What a cytochrome c domain asks of a nanobody at one computed interface

Today's target is a cytochrome c domain-containing protein, and the sequence may be just one of its domains. The binder is a nanobody of 122 residues. Every structure and every binding outcome I describe is computed; none has been measured.

Target sequence: MPLHERARAAEYLRTAPVIIALMGHTEDVVDQKFSVMGGSALHSDGTYYWRRDTAEYVETYGTRLPSAFMEHGGRTDWHAPSLTDEEIMDIDDFFMSLRTQG

Starting nanobody: QVQLVESGGGSVQPGGSLRLSCVVSGYTGILLASGWFRQVPGKGLEWVSGINSRTGDTYYADSVKGRFTISQDNAKNTVYLQMNSLKPEDTAMYYCAALITDDGLSIMRMYWGKGTQVTVSS

Structure prediction before any mutation:
């Protein structure tokens, strides 16, 4: 992934709405170059979902993102949308059920 | 392209039963979880039930516990919702949802079916 596109994608991943806020640190599992406050928190743009620490992996290692996600981000010129509180809460129950049993 | 196709909706009297099916196809990644949501016209989307596709663990909203059962058939890529003891309050459009990732971890996408109508009335 080109460095300039890498930075734009990472900023998009960071600025998209948080749908599940979590406070724990996560550690870089590849080469221990970073840790992220709330790294397992879940972000979304309404179509895709990802952990907060994903942005740091992209920026640090150039971690490949799915082609469909890269096309999606490009179509929006890497501008993260807002989500309504109702949209956030409805999906939150689904994801929380998966995490509590995890 | 990923497709989710629901079937099994219809009209029943209170106390009746229906079984919804959702066939999930066309994905190249890993199916992490599946579930059912419902929506009454003019209301928000409500989560009903979910299943962790890897572990088989099942989850239910309080309003349906004991009446609804979610299950999966891995060989057919199908998720089921058995709905028993149906009440008028269960009347809604029911949507299947699937959480899928192509690499297992970094980016996930929620896919939605077009919905199947369930109507419970006298």
């Amino acid at each position: 992934m080109p460095l300039h596109e890498r930075a734009r994608a990472a900023e998009y991943l960071r600025t998209a709405p948080v749908i599940i806020a979590l406070m724990g640190h996560t550690e870089d599992v590849v080469d221990q170059k970073f840790s992220v406050m709330g790294g397992s928190a879940l972000h979304s743009d309404g179509t895709y979902y990802w952990r907060r620490d994903t942005a740091e992996y992209v920026e640090t290692y150039g971690t490949r993102l799915p082609s469909a996600f890269m096309e999606h981000g490009g179509r929006t010129d890497w501008h993260a949308p807002s989500l309504t509180d109702e949209e956030i809460m409805d999906i939150d129950d689904f994801f929380m059920s998966l995490r509590t049993q995890g | 392209q990923v497709q989710l196709v629901e079937s099994g909706g219809g009209s029943v009297q209170p106390g009746g039963s229906l079984r919804l099916s959702c066939v999930v196809s066309g994905y190249t990644g890993i199916l992490l979880a599946s579930g059912w949501f419902r929506q009454v016209p003019g209301k928000g989307l409500e989560w009903v039930s979910g299943i962790n596709s890897r572990t088989g663990d099942t989850y239910y909203a309080d309003s349906v516990k004991g009446r609804f059962t979610i299950s999966q058939d891995n060989a057919k890529n199908t998720v089921y919702l058995q709905m028993n003891s149906l009440k008028p309050e269960d009347t809604a459009m029911y949507y299947c949802a699937a959480l899928i990732t192509d690499d297992g971890l970094s980016i996930m996408r929620m896919y939605w079916g077009k919905g199947t109508q369930v109507t419970v009335s006298s």

Residues are numbered straight along each chain, so the nanobody numbers are not a standard antibody scheme. The target's side of the site mixes strand residues Leu42 and Tyr49 to Arg51, helix residues such as Tyr57, Phe69, Phe94, Phe95 and Leu98, and loop residues such as Tyr48, Leu65 and Pro66. It is rich in aromatic and greasy side chains, with acidic Asp90 and Asp93 nearby.

In the starting model, the nanobody's CDR3 does much of the work. Its Ile107 sits among target residues Tyr48, Trp50, Leu65, Pro66 and Phe69, while its Met108 pairs backbone to backbone with target Tyr49. Framework residues Phe37 and Trp47 lean on target Phe94. Each variant below is built on the current lead, which at the outset is the starting design.

1. T55S, S106L — predicted call: better. Position 55 is in CDR2 and has no steady target contact with either side chain. Position 106 is in CDR3, where the old serine only grazes target strand residues and Thr54. The new leucine packs against target Thr54, Tyr57, Thr63 and Leu65, and its backbone hydrogen-bonds to Thr54. A larger, greasy side chain probably suits this patch, though the two mutations were made together. Both carry forward into the new lead.

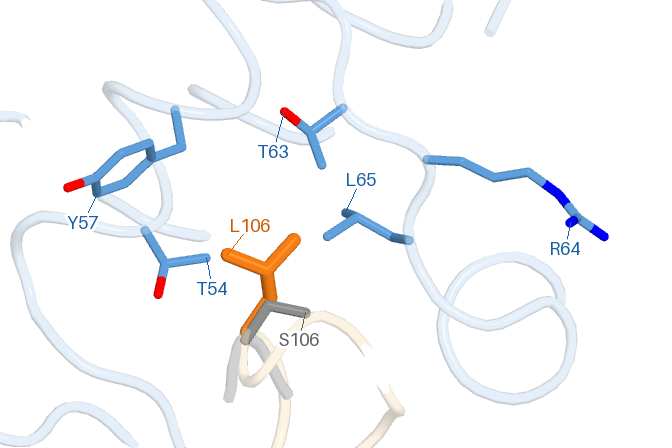
Close-up of S106L, with the old side chain in gray, the new one in orange and target residues Thr54, Tyr57, Thr63, Arg64 and Leu65 in blue. Here and below, any dashes link polar atoms that lie close in one sampled model; the text follows the consensus of the predictions, so the two can differ.

2. Quick pass on G35R with I107V: the pair seems to hurt predicted binding. Gly35, in CDR1, just touches target Phe94; arginine packs against it more fully. In CDR3, valine at 107 keeps Ile107's contacts with target Tyr48, Trp50, Pro66 and Phe69 but loses Leu65. Nanobody Tyr59 also gains a side-chain hydrogen bond to the backbone of target Gln101, which evidently does not rescue the variant. The shorter valine may fill the pocket less well, but the arginine could equally be at fault. The current lead stays.

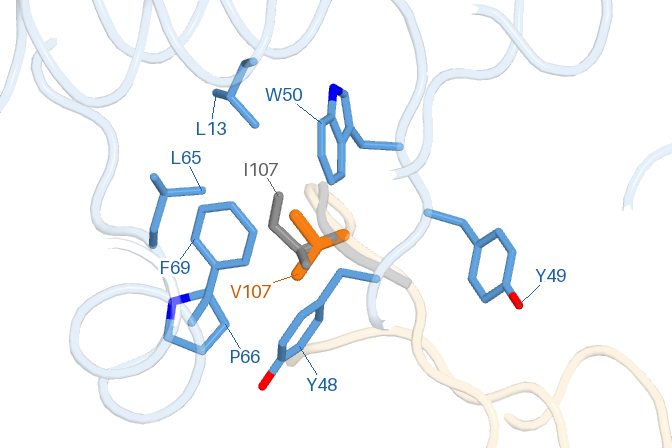
Close-up of I107V, with target residues Leu13, Tyr48, Tyr49, Trp50, Leu65, Pro66 and Phe69.

3. The variant with A33G, Y59S and R109E probably binds more strongly, by prediction. All three mutations trim or swap contacts. Gly33, in CDR1, only brushes target Phe94 and Leu98, where alanine packed on Phe94. Ser59, in CDR2, touches Ser97 more lightly than tyrosine did. Glu109, in CDR3, still packs on target Tyr48 but gives up Thr47 and arginine's hydrogen bond to Tyr48. In return, the side chain of nanobody Asn52 now hydrogen-bonds to the backbone of target Leu98. That new bond may help, but the contacts don't settle which mutation matters. All three join the lead.

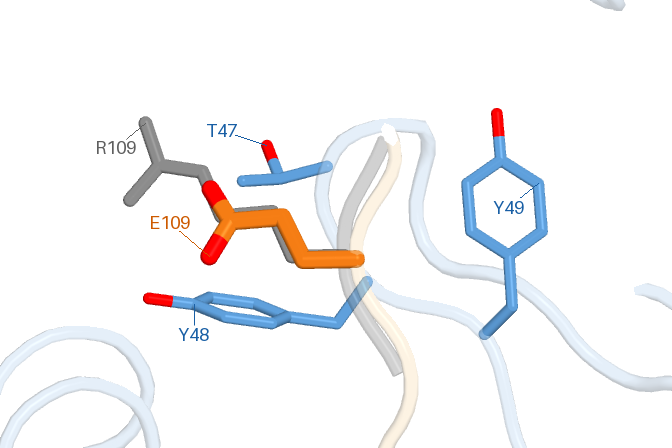
Close-up of R109E, with target residues Thr47, Tyr48 and Tyr49.

4. In the variant with S59A and D102F, the binder's predicted hold on the target is far weaker. At position 59 in CDR2, alanine still packs on target Ser97. At position 102 in CDR3, phenylalanine still packs on target Pro66, just as the aspartate did. Both mutations remove a polar group, which may matter, but the listed contacts don't explain so large a drop. The lead is unchanged.

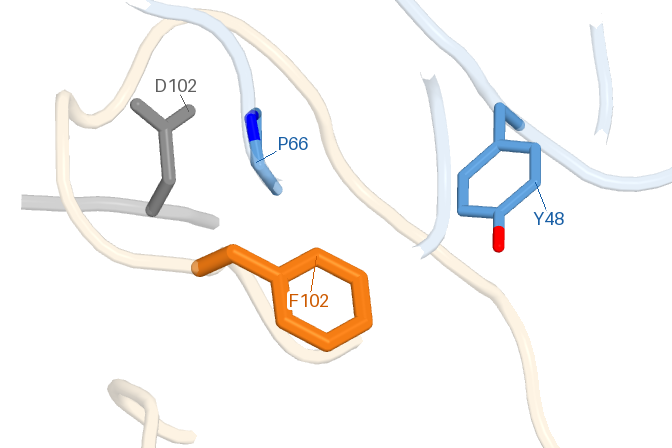
Close-up of D102F, with target residues Tyr48 and Pro66.

5. In silico, the affinity of the variant with G33L, L99W and L106Y falls far below the current lead's. Before the change, Gly33 in CDR1 brushes target Phe94 and Leu98. Leu99 in CDR3 packs on Phe94, Phe95 and Leu98, and Leu106 covers Thr54, Thr63 and Leu65. Afterwards the model cannot place the binder reliably, so there are no new contacts to read. All three replacements are bulkier, and crowding is a reasonable guess. We go on with the same lead.

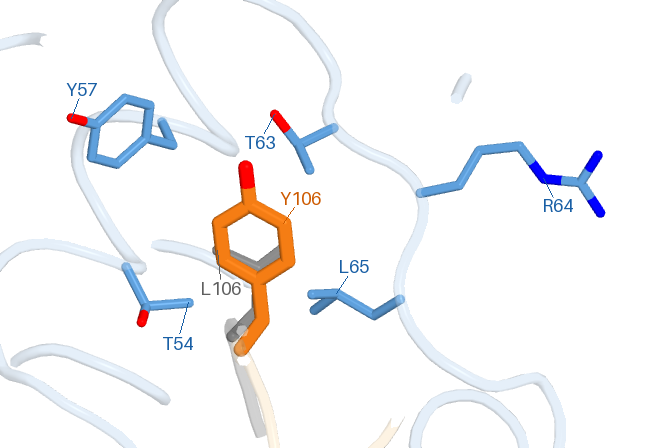
Close-up of L106Y, with target residues Thr54, Tyr57, Thr63, Arg64 and Leu65.

6. T101A and M108F together likely make a tighter binder than the current lead, again by prediction. Position 101, in CDR3, has no steady target contact before or after. At 108, also in CDR3, methionine packs on target Tyr49 and Trp50. Phenylalanine gives up Trp50 but reaches Leu42, Arg51 and Phe95 while holding Tyr49, and the backbone pairing with Tyr49 survives. Nanobody Leu106 also packs on Tyr57 once more. A flat aromatic ring plausibly suits this greasy, aromatic surface. Both mutations are carried forward.

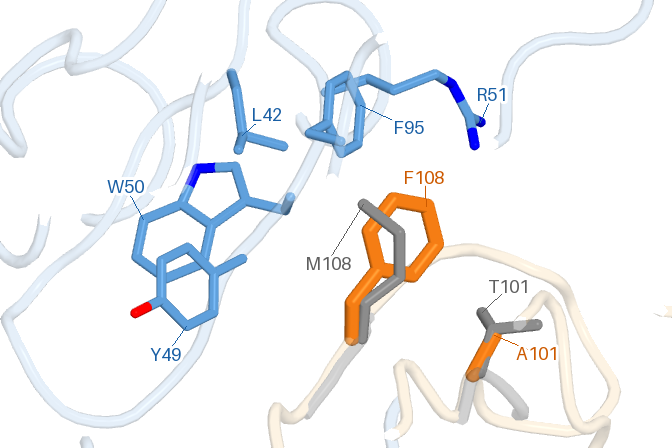
Close-up of M108F and T101A, with target residues Leu42, Tyr49, Trp50, Arg51 and Phe95.

7. D57G, F108M, E109H — predicted call: much worse. Position 57, in CDR2, just grazes target Gln101 either way. In CDR3, Met108 keeps Tyr49 and picks up Trp50, but loses Leu42, Arg51 and Phe95. His109 adds Thr47 to the Tyr48 contact that glutamate already had, and nanobody Met110 gains Phe95. Those gains don't compensate in the prediction. Losing the aromatic ring at 108 may be part of the cost, though three mutations are tangled here. The lead keeps its place.

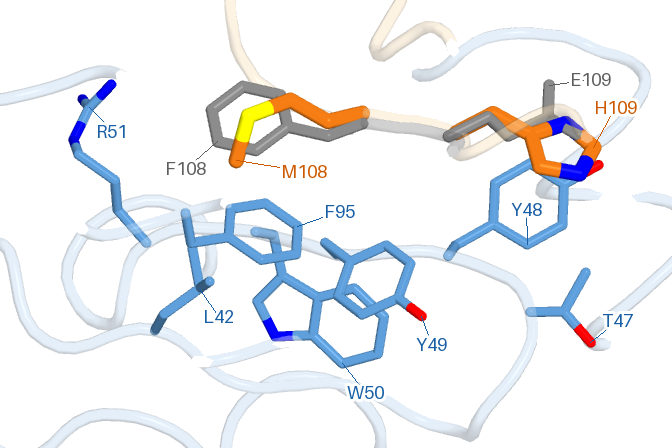
Close-up of F108M and E109H, with target residues Leu42, Thr47, Tyr48, Tyr49, Trp50, Arg51 and Phe95.

8. Quick pass on A98F with F108M: the pair seems to hurt predicted binding. Position 98, listed in CDR3, has no steady target contact with either residue. Met108 again trades Leu42, Arg51 and Phe95 for Trp50, keeping Tyr49. Around it, Phe37 and Trp112 of the nanobody gain target Ile91, while Met110 swaps Tyr49 for Phe95. The narrower reach at 108 is a likely contributor, but a bulky ring at 98 could also disturb the loop. The lead does not change.

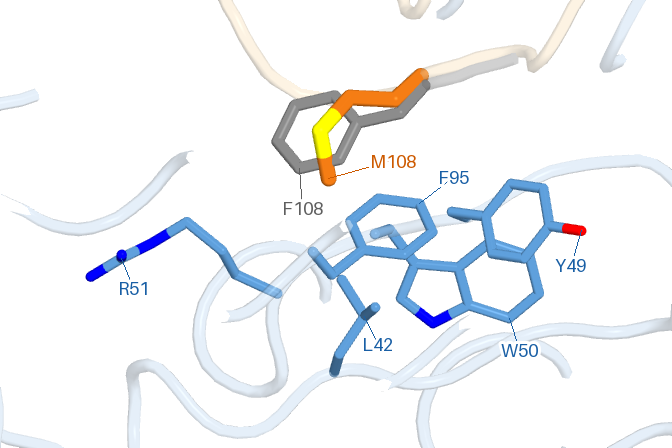
Close-up of F108M, with target residues Leu42, Tyr49, Trp50, Arg51 and Phe95.

9. The variant with G33S and D102T probably binds far less strongly, according to the model. In the lead, Gly33 of CDR1 lies lightly against target Phe94 and Leu98, and Asp102 of CDR3 packs on Pro66. With both replaced, no trustworthy pose emerges. Serine is larger than glycine, and threonine lacks aspartate's charge; either could contribute, and nothing here separates them. Neither is kept.

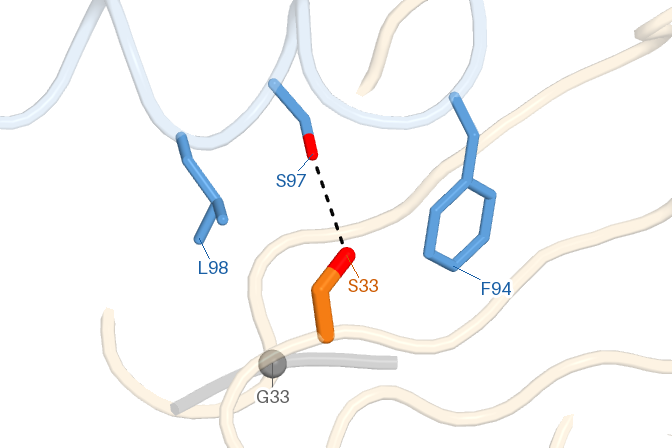
Close-up of G33S, with target residues Phe94, Ser97 and Leu98.

10. In the variant with G50A, N52G and D102E, the binder's predicted hold on the target is far weaker. In CDR2, Ala50 now packs on target Phe94, where glycine only touched Ser97. Gly52 loses asparagine's side-chain bond to the backbone of Leu98, though its own backbone bonds to Gln101. In CDR3, Glu102 keeps both the negative charge and the Pro66 contact. Phe108 lets go of Arg51 and Phe95. The lost asparagine side chain is a plausible cost, not a proven one. The lead stands.

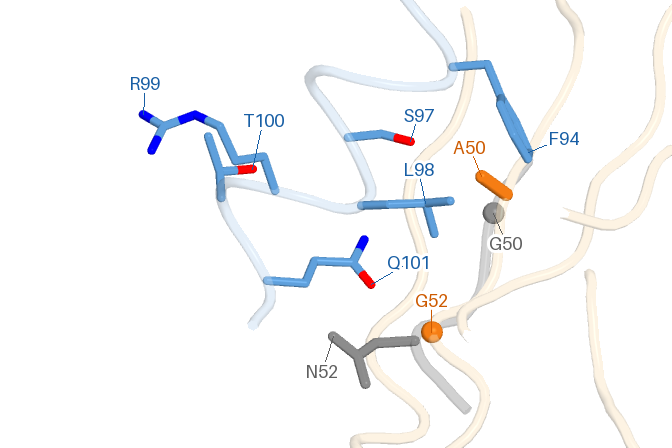
Close-up of N52G and G50A, with target residues Phe94, Ser97, Leu98, Arg99, Thr100 and Gln101.

11. In silico, the affinity of the variant with I51R and I107T drops far below the current lead's. Ile51, in CDR2, only skims target Leu98, whereas Ile107, in CDR3, is buried among Tyr48, Trp50, Leu65, Pro66 and Phe69. The variant yields no dependable pose. Both mutations put a more polar side chain where a greasy one was, which probably fits this site poorly. We keep the lead as it was.

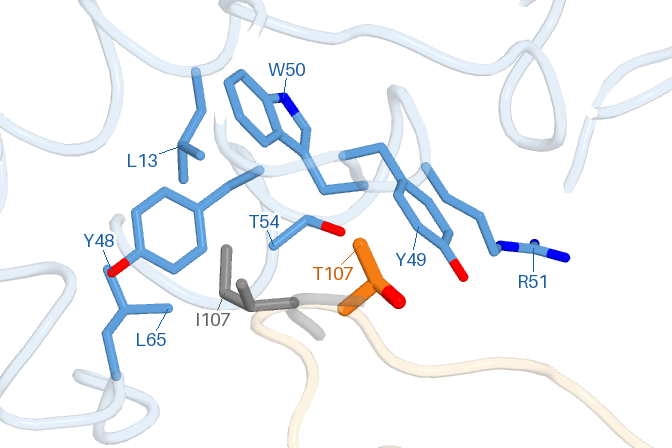
Close-up of I107T, with target residues Leu13, Tyr48, Tyr49, Trp50, Arg51, Thr54 and Leu65.

12. S59T and L105I together likely make a looser binder than the current lead, by prediction. Thr59, in CDR2, packs on target Ser97 just as serine does. Ile105, in CDR3, keeps the backbone hydrogen bond to Arg51. The contacts therefore give no reason for the loss, and I won't invent one. Neither mutation is adopted.

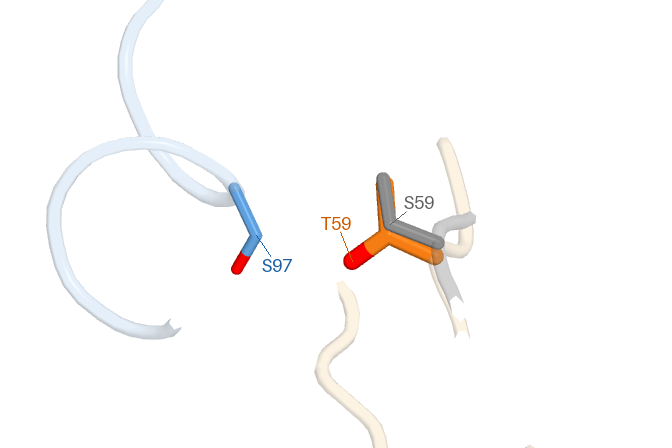
Close-up of S59T, with target residue Ser97.

13. L106I, I107D — predicted call: much worse. These are neighbors in CDR3. Leu106 covers target Thr54, Tyr57, Thr63 and Leu65, and Ile107 fills the pocket formed by Tyr48, Trp50, Leu65, Pro66 and Phe69. The variant has no reliable pose. A charged aspartate in so greasy a pocket is the likelier problem, though the leucine-to-isoleucine change is not cleared. The lead remains in place.

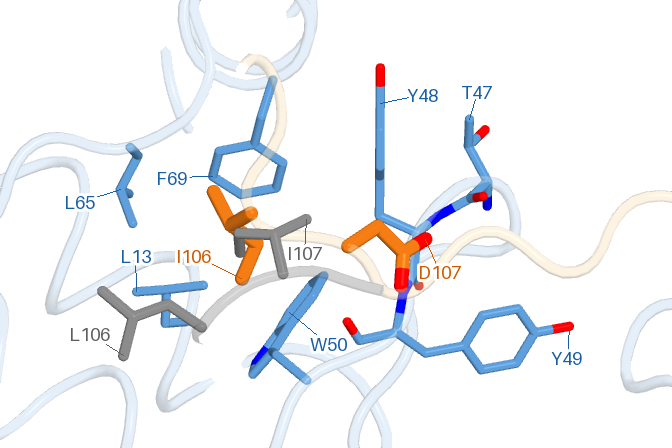
Close-up of L106I and I107D, the variant laid onto the earlier design's pose, with target residues Leu13, Thr47, Tyr48, Tyr49, Trp50, Leu65 and Phe69.

14. Quick pass on F108M with E109H, and nothing else: the pair seems to hurt predicted binding badly. Both sit in CDR3. Met108 now packs only on target Tyr49, losing Leu42, Arg51 and Phe95, though the backbone pairing holds. His109 reaches Thr47 as well as Tyr48, and Met110 gains Phe95. So this pair is enough for a large predicted loss without help from other mutations. The smaller footprint at 108 fits that result, but the two are still not separated. The lead is retained.

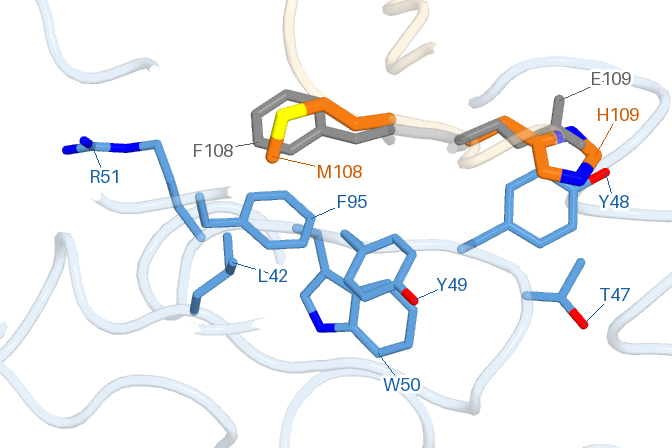
Close-up of F108M and E109H, with target residues Leu42, Thr47, Tyr48, Tyr49, Trp50, Arg51 and Phe95.

15. The variant with L32F and I107N probably binds far less strongly, as modelled. Leu32, in CDR1, merely skirts target Leu98. Ile107, in CDR3, is again the well-packed residue, on Tyr48, Trp50, Leu65, Pro66 and Phe69. The model finds no pose it can trust. Polar asparagine is a poor match for that greasy pocket and may well be the main trouble, but Phe32 came along too. Both are dropped.

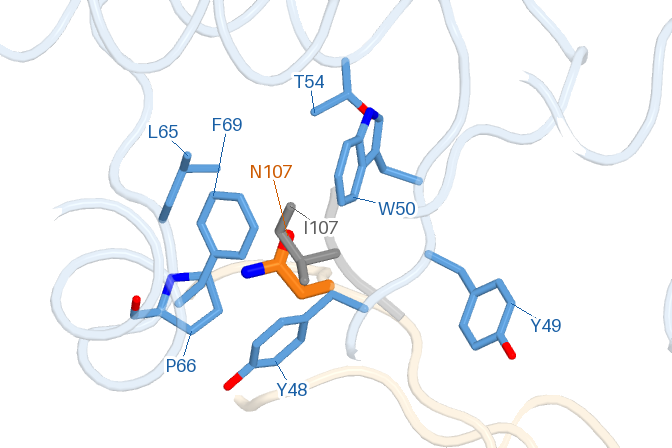
Close-up of I107N, the variant laid onto the earlier design's pose, with target residues Tyr48, Tyr49, Trp50, Thr54, Leu65, Pro66 and Phe69.

16. In the variant with S34Y and S59Q, the binder's predicted hold on the target is far weaker. Tyr34, in CDR1, brushes target Phe94 and Leu98 no more firmly than serine did. Gln59, in CDR2, still packs on Ser97. Elsewhere, Phe108 loses Phe95 while Met110 gains it. Both new side chains are much larger, so crowding may have shifted the fit, but the contacts alone don't prove it. The lead carries on.

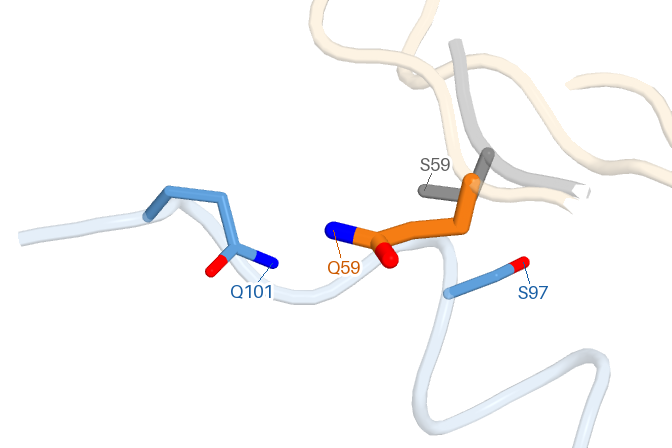
Close-up of S59Q, with target residues Ser97 and Gln101.

17. In silico, the affinity of the variant with S34N, F108M and E109H falls far below the current lead's. Asn34, in CDR1, touches target Phe94 and Leu98 as lightly as serine. In CDR3, Met108 holds Tyr49 and Phe95 and adds Trp50, but misses Leu42 and Arg51. His109 packs on Thr47 and Tyr48. Once more, a narrower reach at 108 may contribute, with the other two mutations unresolved. The lead is not replaced.

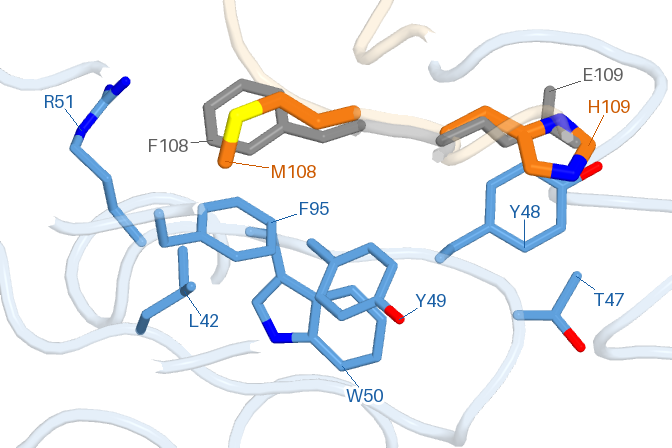
Close-up of F108M and E109H, with target residues Leu42, Thr47, Tyr48, Tyr49, Trp50, Arg51 and Phe95.

The best design overall is therefore the sixth variant, predicted to bind far better than the starting nanobody. It carries A33G, T55S, Y59S, T101A, S106L, M108F and R109E.

Best design: QVQLVESGGGSVQPGGSLRLSCVVSGYTGILLGSGWFRQVPGKGLEWVSGINSRSGDTSYADSVKGRFTISQDNAKNTVYLQMNSLKPEDTAMYYCAALIADDGLLIFEMYWGKGTQVTVSS

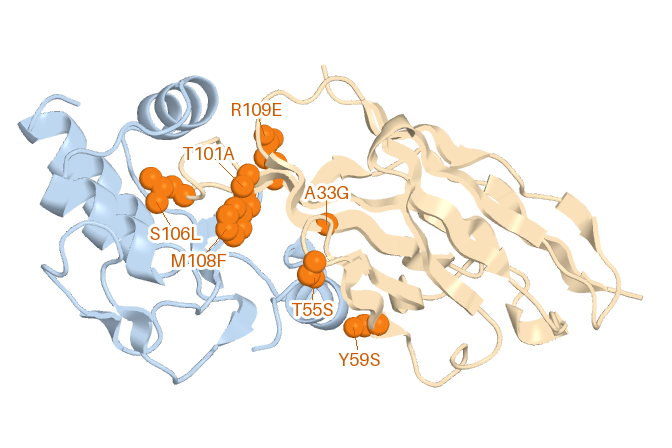
The whole final complex, with the target in pale blue, the binder in pale orange and the side chains that differ from the start as orange spheres.

So what does this target want? The predictions favor a greasy CDR3 ridge. Position 107 wants isoleucine: valine, threonine, aspartate and asparagine all appear in weaker variants, always with a partner mutation. Position 106 seems to want leucine; tyrosine and isoleucine both arrived in losing combinations. Position 108 favors phenylalanine, since every variant that returned to methionine lost ground, though never alone.

Around that ridge, keep glutamate at 109 rather than histidine, and aspartate at 102. Even glutamate at 102 came in a losing set, so charge alone may not be enough there. In CDR2, Asn52 earns its place through its bond to the Leu98 backbone, and Ser59 is best left alone, although its contacts don't say why. In CDR1, keep Gly33 small. Above all, avoid polar or charged side chains in the pocket at 107, and be wary of added bulk where the binder already fits closely.